# Fitting a minibinder to a putative superoxide reductase

The binder covers a patch of a putative superoxide reductase from Bacteroidota, made up of the N-terminal loop, one face of a helix and several neighbouring strands. It is an 80-residue minibinder that meets this surface with a β-sheet. All structures and binding effects described here come from computer prediction, not laboratory measurement.

Target sequence: MPRVFKAIEIEKEEKEIKRDYLDRHMPHVICPDEVKRGEKFAVKVKLGDEYPHPDDHDHYISLIQLWNRETLLAEARYTAGVYGTLPSHVEIDFYIVAPDVSMNLSAMSVCTKHGLWQSEDRAVKVI

Starting binder: GVEDWYLAEKWELDGIEVYVFENKNTGDIVTLSLIPDDDDEDYAGLNLQYAGKNKIEFREIRAPKEEALEAAREFIEEVQ

Each design alters the best design so far and is compared with it.

## Glycine in place of Glu22, asparagine in place of Lys53, leucine in place of Glu60

The binder's Glu22 forms a salt bridge with target Arg3, Lys53 shares a backbone hydrogen bond with target Glu11, and Glu60 hydrogen-bonds to target His114. With these changes, the complex is predicted to be less stable. No reliable pose emerges, perhaps because two polar side-chain links disappear together.

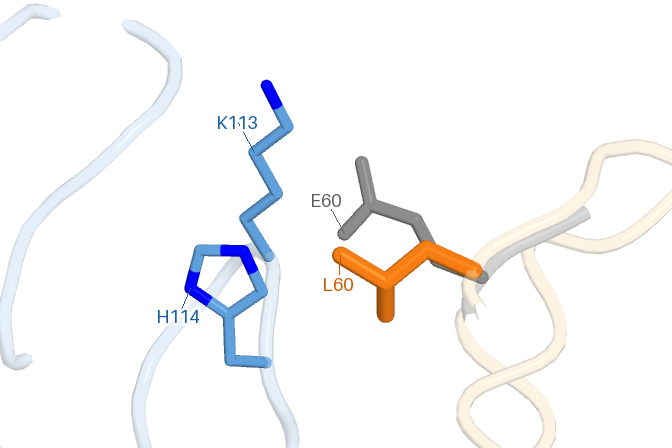
Leucine in place of Glu60, overlaid on the earlier pose near target Lys113 and His114, with the old side chain gray, the new orange and target residues blue. Dashes in these pictures mark polar contacts in a single prediction; the text goes by what most predictions agree on, which may be fewer bonds.

## Glutamate in place of Lys55, arginine in place of Glu60

Lys55 grazes target Glu14, and Glu60 bonds to target His114. In a word, the prediction is worse. The binder's placement is again uncertain; the charge reversals may bring like charges near target Glu14 and Lys113.

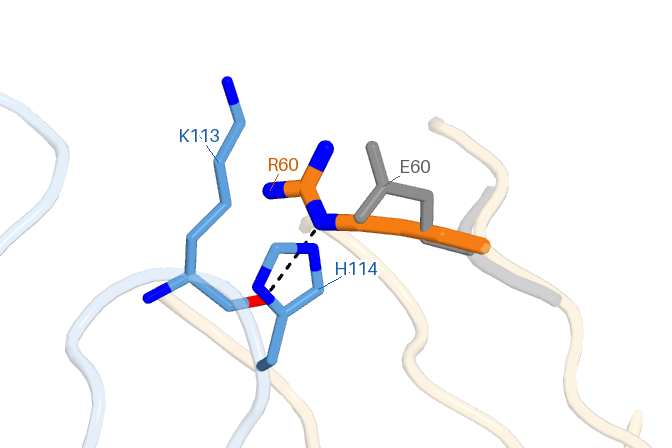
Arginine in place of Glu60, with target Lys113 and His114.

## Glycine in place of Ala51, aspartate in place of Glu57

Ala51 rests against target Phe5, and Glu57 pairs with target Lys18. The computed binding outlook is positive, and both changes are carried forward. Aspartate keeps the salt bridge, while glycine only brushes Phe5. Removing the methyl group may let the sheet settle closer, though the contacts show no clear gain.

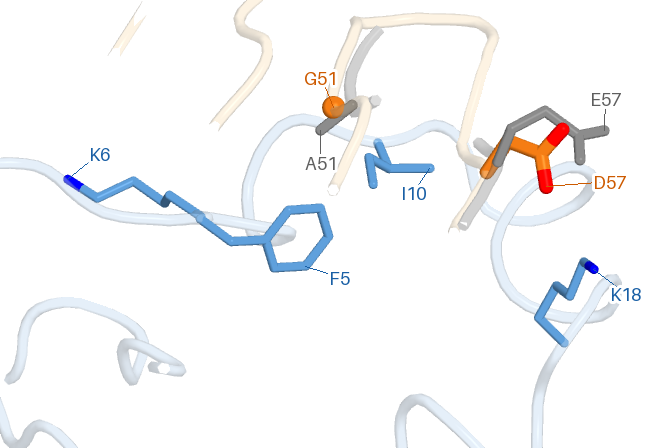
Aspartate in place of Glu57 and glycine in place of Ala51, near target Phe5 and Lys18.

## Glutamine in place of Glu22, serine in place of Ile29, asparagine in place of Ile56

Glu22 pairs with target Arg3, which Ile29 skims, and Ile56 lies against target Phe5, Ile10 and Leu22. The predicted outcome is a steep decline. Gln22 and Ser29 find no lasting partner, Asn56 merely grazes target Leu22, and binder Glu9 also releases Arg3. The loss of both nonpolar contact and the hold on the target's N-terminus probably contributes.

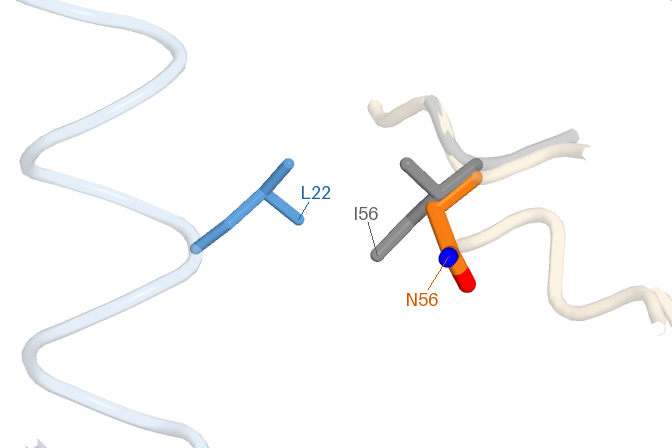
Asparagine in place of Ile56 near target Leu22, with the old binder overlaid on the new pose.

## Phenylalanine in place of Leu13, threonine in place of Ile29

Leu13, in the first strand, sits against target Leu63 and Leu116; Ile29 skims target Arg3. These changes greatly weaken predicted binding. No dependable pose results, possibly because a rigid ring fits poorly between the target's leucines.

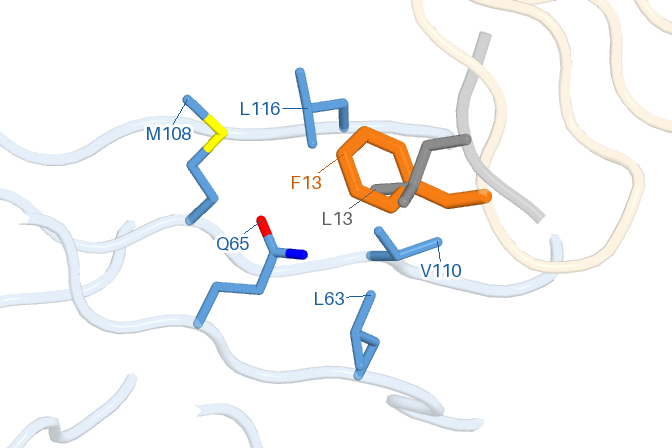
Phenylalanine in place of Leu13, with target Leu63, Gln65 and Leu116.

## Valine in place of Ile35, glutamine in place of Tyr50

Ile35 covers target Thr112, Lys113 and His114, while Tyr50 has only marginal contact with target Phe5. Modelled binding strength seems far lower than for the best design so far. The pose is unresolved. Valine offers less surface, and losing tyrosine could unsettle the binder's own sheet.

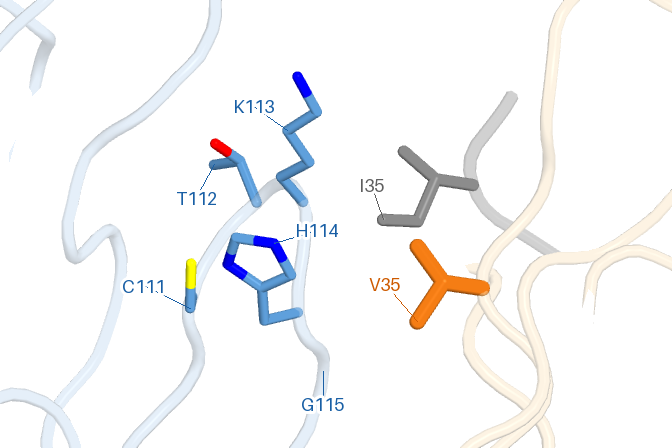
Valine in place of Ile35, beside target Thr112, Lys113 and His114.

## Leucine in place of Gly51 and of Lys53

Gly51 brushes target Phe5, and Lys53, in a loop, brushes target Glu9. Assuming the binder acquires both leucines, the complex is expected to be less stable. Leu51 presses against Phe5, but the binder's Glu9 loses its salt bridge to target Arg3, and its Trp11 loses a hydrogen bond to that residue's backbone. Added bulk may displace the target's N-terminal loop.

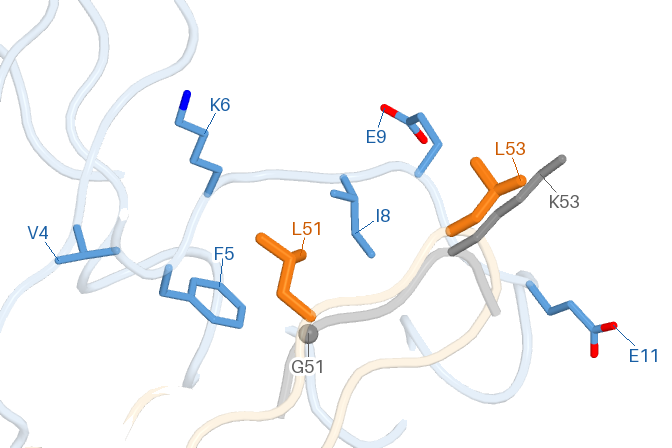
Leucine in place of Gly51 and of Lys53, near target Phe5, Ile8 and Glu9.

## Glutamate in place of Gly51, histidine in place of Phe58

Gly51 lies at the edge of target Phe5, while Phe58, in the fifth strand, nestles among target Phe5, Tyr21, Leu22 and Trp117. Summed up, the prediction is worse. Glu51 reaches Phe5, but His58 retains only Tyr21, and both salt bridges to target Arg3 vanish. A smaller, polar ring probably suits this hydrophobic cluster poorly.

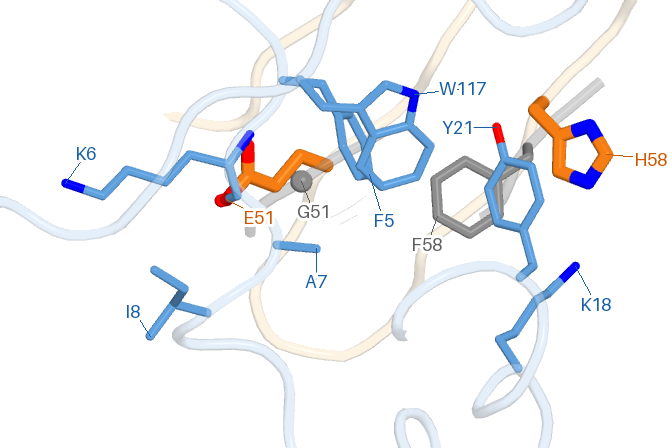
Histidine in place of Phe58 and glutamate in place of Gly51, near target Phe5, Tyr21 and Trp117.

## Glutamine in place of Glu9, methionine in place of Ile29

The binder's Glu9 holds target Arg3 by a salt bridge and a backbone hydrogen bond; Ile29 hardly reaches it. The predicted outlook for binding is positive, and both changes stay. Gln9 keeps the hydrogen bond, and Met29 stretches along target Arg3, Val4 and Lys6. Binder Val20 now meets Val4, and binder Gly27 bonds to Lys6 through its backbone. This broader fit apparently outweighs the loss of both Arg3 salt bridges.

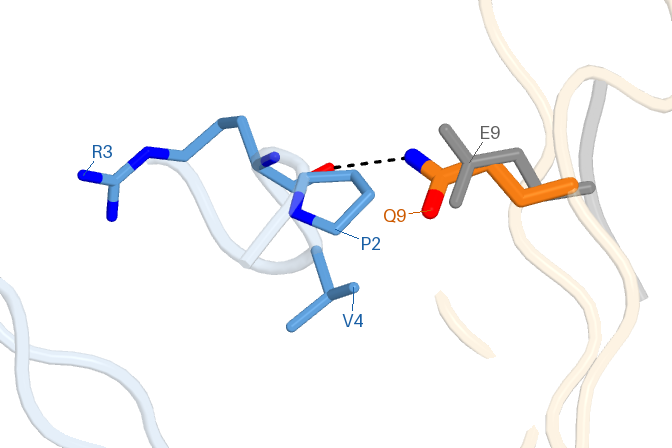
Glutamine in place of Glu9, with target Pro2, Arg3 and Val4.

## Leucine in place of Thr31, threonine in place of Ile35, tyrosine in place of Ile56

Thr31 hydrogen-bonds to the backbone of target Val4, Ile35 covers target Lys113 and His114, and Ile56 meets target Phe5, Ile10 and Leu22. The computed result is a decline. The binder shifts: Leu31 contacts target Val4, Phe5 and Leu116, Thr35 bonds to the Lys113 backbone, and Tyr56 reaches target Met26. These gains may not repay the hydrogen bonds lost at binder positions 9, 27 and 31.

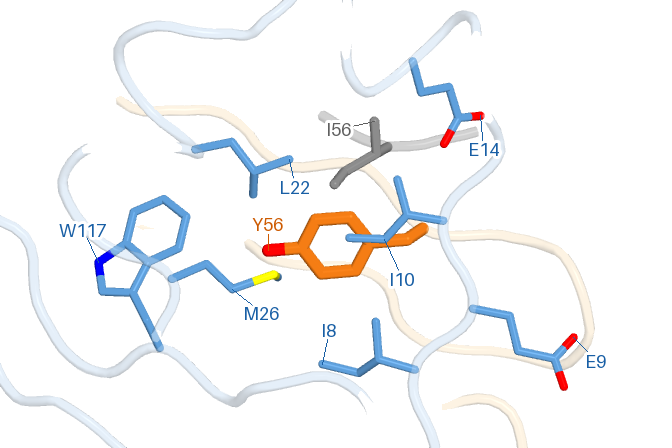
Tyrosine in place of Ile56, with target Ile10, Leu22 and Met26.

## Alanine in place of Asp14, lysine in place of Asn54

Asp14 forms a salt bridge from its loop to target Arg77, and Asn54 skirts target Glu9 and Ile10. The changes are predicted to weaken binding sharply. Both new residues make only glancing contacts, and binder Trp11 and Leu13 leave target Leu116 and Leu63, respectively. The salt bridge may help seat the first strand.

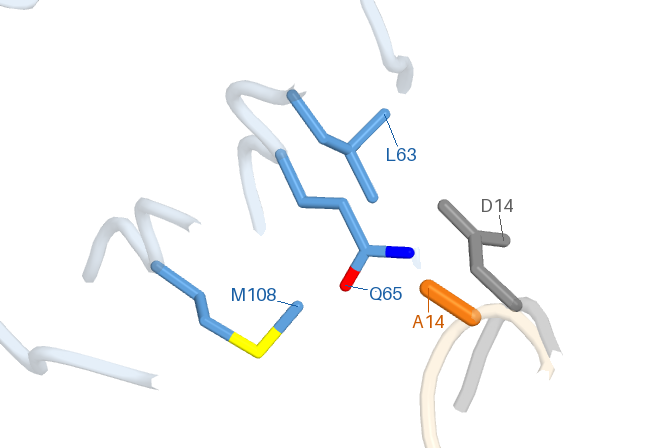
Alanine in place of Asp14 near target Leu63 and Gln65, with the old binder overlaid on the new pose.

## Tyrosine in place of Gly52, arginine in place of Asn54

Gly52 lightly touches target Lys6, Ile8 and Glu9, and Asn54 skirts target Glu9 and Ile10. Predicted binding strength is far below that of the best design so far. Neither larger residue gains a firm contact, and binder Trp11, Val20 and Gly27 lose contacts with the target's N-terminal loop. The binder's turn here may depend on the backbone angles that glycine and asparagine allow.

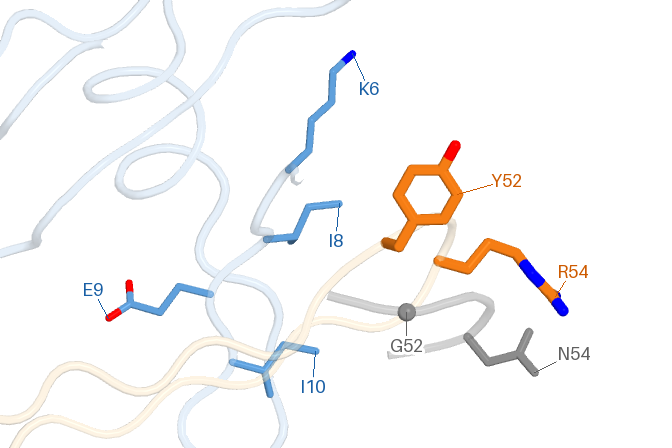
Tyrosine in place of Gly52 and arginine in place of Asn54, near target Lys6, Ile8, Glu9 and Ile10.

## Glycine in place of Asp4, phenylalanine in place of Trp11, asparagine in place of Ser33

Asp4 has no lasting target contact, Trp11 lies against target Met1, Val4 and Leu116, and Ser33 just reaches Leu116. With these changes, the complex is expected to be more stable, and all three are kept. Gly4 stays clear of the target, and Phe11 preserves the tryptophan's partners. Asn33 meets target Gly115 and hydrogen-bonds to the Leu116 backbone, while binder Asn47 gains a bond to target Tyr21. The new hydrogen bonds plausibly help, though no change is tested alone.

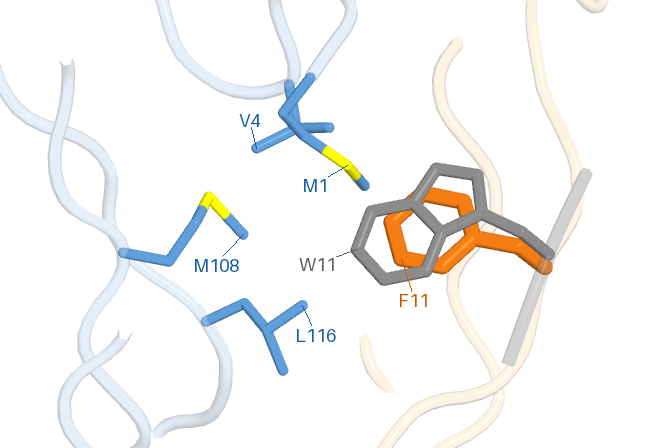
Phenylalanine in place of Trp11, with target Met1, Val4 and Leu116.

## Isoleucine in place of Met29, lysine in place of Asp57, valine in place of Phe58

Met29 lines target Arg3, Val4 and Phe5, Asp57 now only grazes target Lys18, and Phe58 contacts target Phe5, Lys18, Tyr21, Leu22 and Trp117. Put briefly, the prediction is much worse. Ile29 makes faint contact, Lys57 brushes target Glu14, and Val58 keeps only Tyr21 and Trp117. Shortening two hydrophobic side chains probably leaves Phe5 poorly covered.

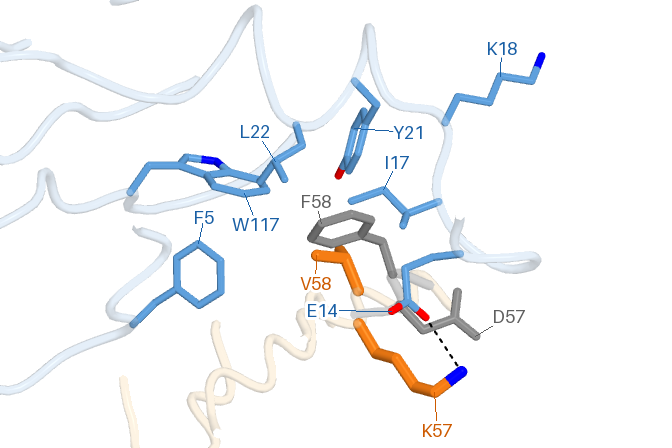
Valine in place of Phe58 and lysine in place of Asp57, near target Phe5, Lys18, Tyr21 and Trp117.

## Tyrosine in place of Gly51, methionine in place of Ile56

Gly51 skims target Lys6, and Ile56 rests on target Ile10 and Glu14. The modelled binding outlook is negative. The pose shifts, with Tyr51 bonding to the backbone of target Gln118 and Met56 meeting target Leu22 and Met26. Binder Gln9 and Phe11 lose contacts with the target's N-terminus, suggesting again that bulk at position 51 disturbs that fit.

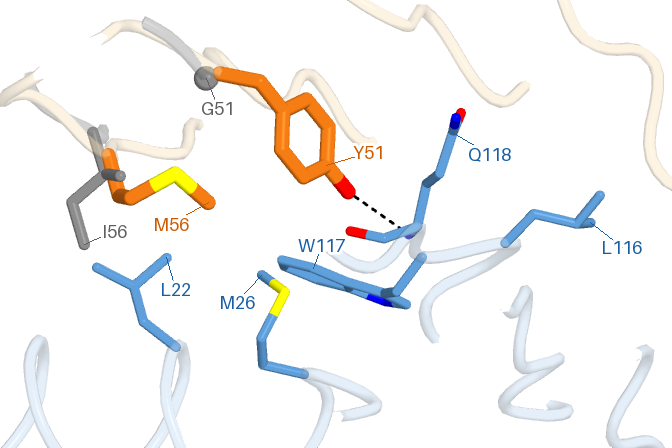
Methionine in place of Ile56 and tyrosine in place of Gly51 near target Leu22, Met26 and Gln118, with the old binder overlaid on the new pose.

## Threonine in place of Ile16, asparagine in place of Ile56, leucine in place of Phe58

Ile16 touches target Leu116, Ile56 rests on target Ile10 and Glu14, and Phe58 fills the cluster around target Phe5. The predicted result is a large decline. Thr16 and binder Val18 leave Leu116, Asn56 bonds to the backbone of target Glu9, and Leu58 misses target Phe5 and Lys18. One new hydrogen bond seems poor compensation for so much nonpolar contact.

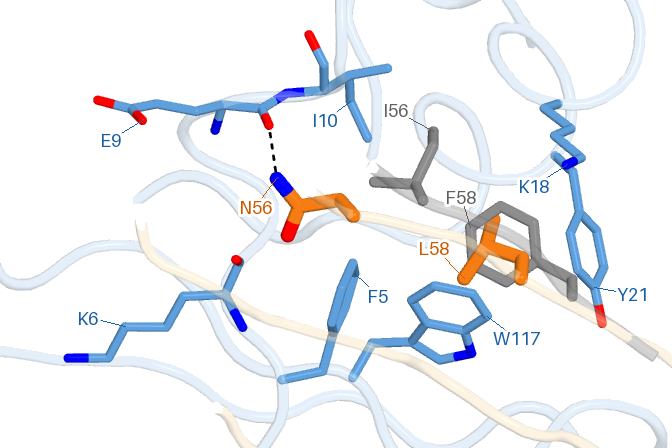
Leucine in place of Phe58 and asparagine in place of Ile56, near target Phe5, Glu9, Ile10 and Tyr21.

## Glutamine in place of Gly27, valine in place of Phe58

Gly27 bonds through its backbone to target Lys6, and Phe58 sits between target Phe5 and the helix. These changes weaken computed binding. Gln27 preserves the bond, whereas Val58 gives up target Phe5, Lys18 and Leu22, making the missing ring the likelier cause.

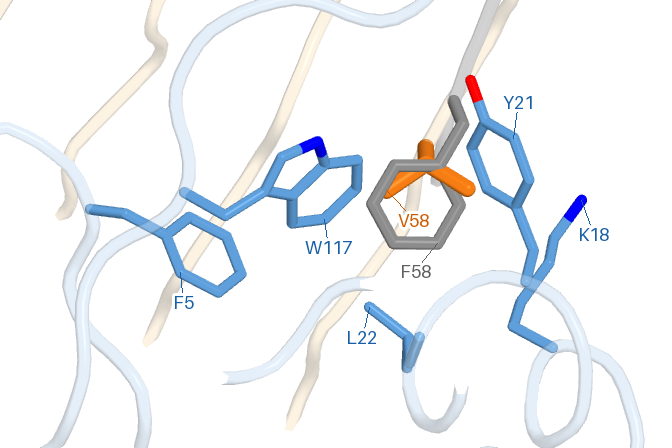
Valine in place of Phe58, with target Phe5, Lys18, Tyr21, Leu22 and Trp117.

## Tyrosine in place of Asp14 and of Ile35

Asp14 pairs with target Arg77, and Ile35 covers target Lys113 and His114. Binding strength is predicted to be far lower than for the best design so far. The binder adopts a different pose, with Tyr14 bonding to target Ser62 and Tyr35 keeping only His114. The lost charge pair and the added bulk could both be responsible.

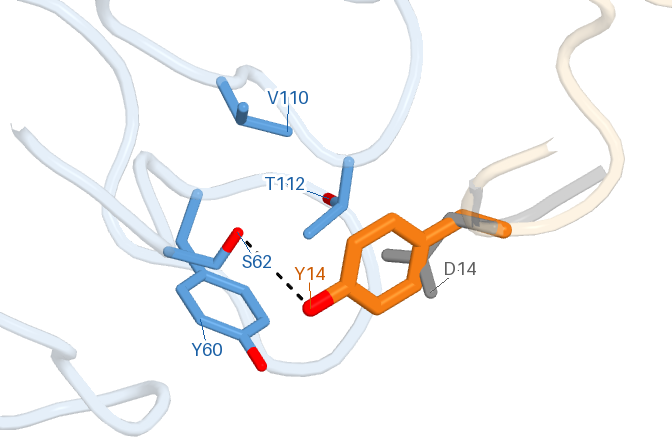
Tyrosine in place of Asp14 near target Ser62 and Thr112, with the old binder overlaid on the new pose.

## Valine in place of Asp14, phenylalanine in place of Gln49

Asp14 pairs with target Arg77; Gln49 touches target Phe5 and Trp117 and hydrogen-bonds to the backbone of target Leu116. Given these changes, the modelled complex is much less stable. Val14 meets target Leu63 and Val110, and Phe49 enters the aromatic cluster, but binder Phe58 loses Phe5. Two polar anchors are gone, and the rings may compete for space.

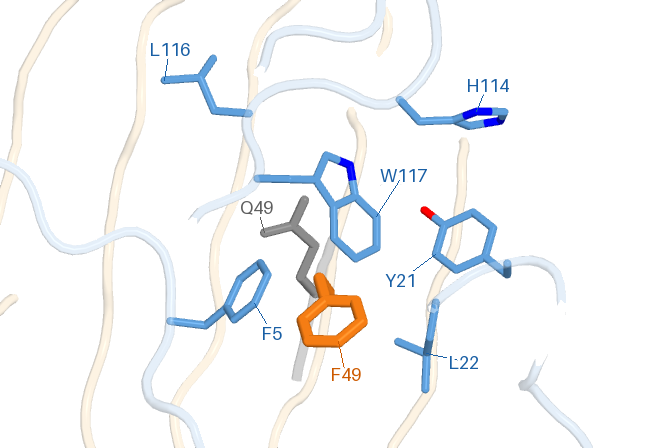
Phenylalanine in place of Gln49, with target Phe5, Tyr21, Leu22 and Trp117.

## What this target wants from a binder

The best design overall carries Gly4, Gln9, Phe11, Met29, Asn33, Gly51 and Asp57. It is predicted to bind far better than the start, with a confidently modelled interface.

Final binder: GVEGWYLAQKFELDGIEVYVFENKNTGDMVTLNLIPDDDDEDYAGLNLQYGGKNKIDFREIRAPKEEALEAAREFIEEVQ

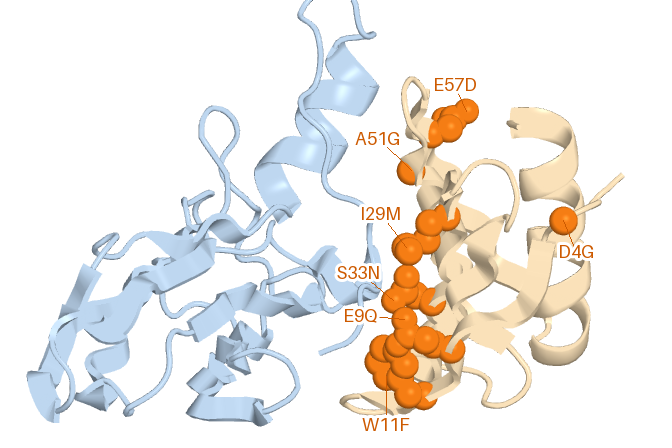
The final complex, with the target pale blue, the binder pale orange and side chains that differ from the start as orange spheres.

The predictions favor hydrophobic cover in three places. Binder Phe58 fills the cluster of target Phe5, Tyr21, Leu22 and Trp117, with Ile56 alongside. Binder Phe11, Leu13, Ile16 and Val18 surround target Leu116, with Ile35 nearby against target Lys113 and His114. Binder Met29 and Val20 lie along the target's N-terminal loop.

They also favor polar groups that meet the target's backbone: binder Gln9, Gly27 and Thr31 along that loop, and Asn33 and Gln49 at target Leu116. Carboxylates at binder positions 14 and 60 suit target Arg77 and His114, whereas salt bridges to target Arg3 appear dispensable.

Because the changes came in groups, individual roles remain inferences. With that caution, the predictions argue against a smaller or polar residue at binder position 58, bulk at 51 and 52, removing the acid at 14 or 60, and trading backbone hydrogen bonds for extra hydrophobic contact.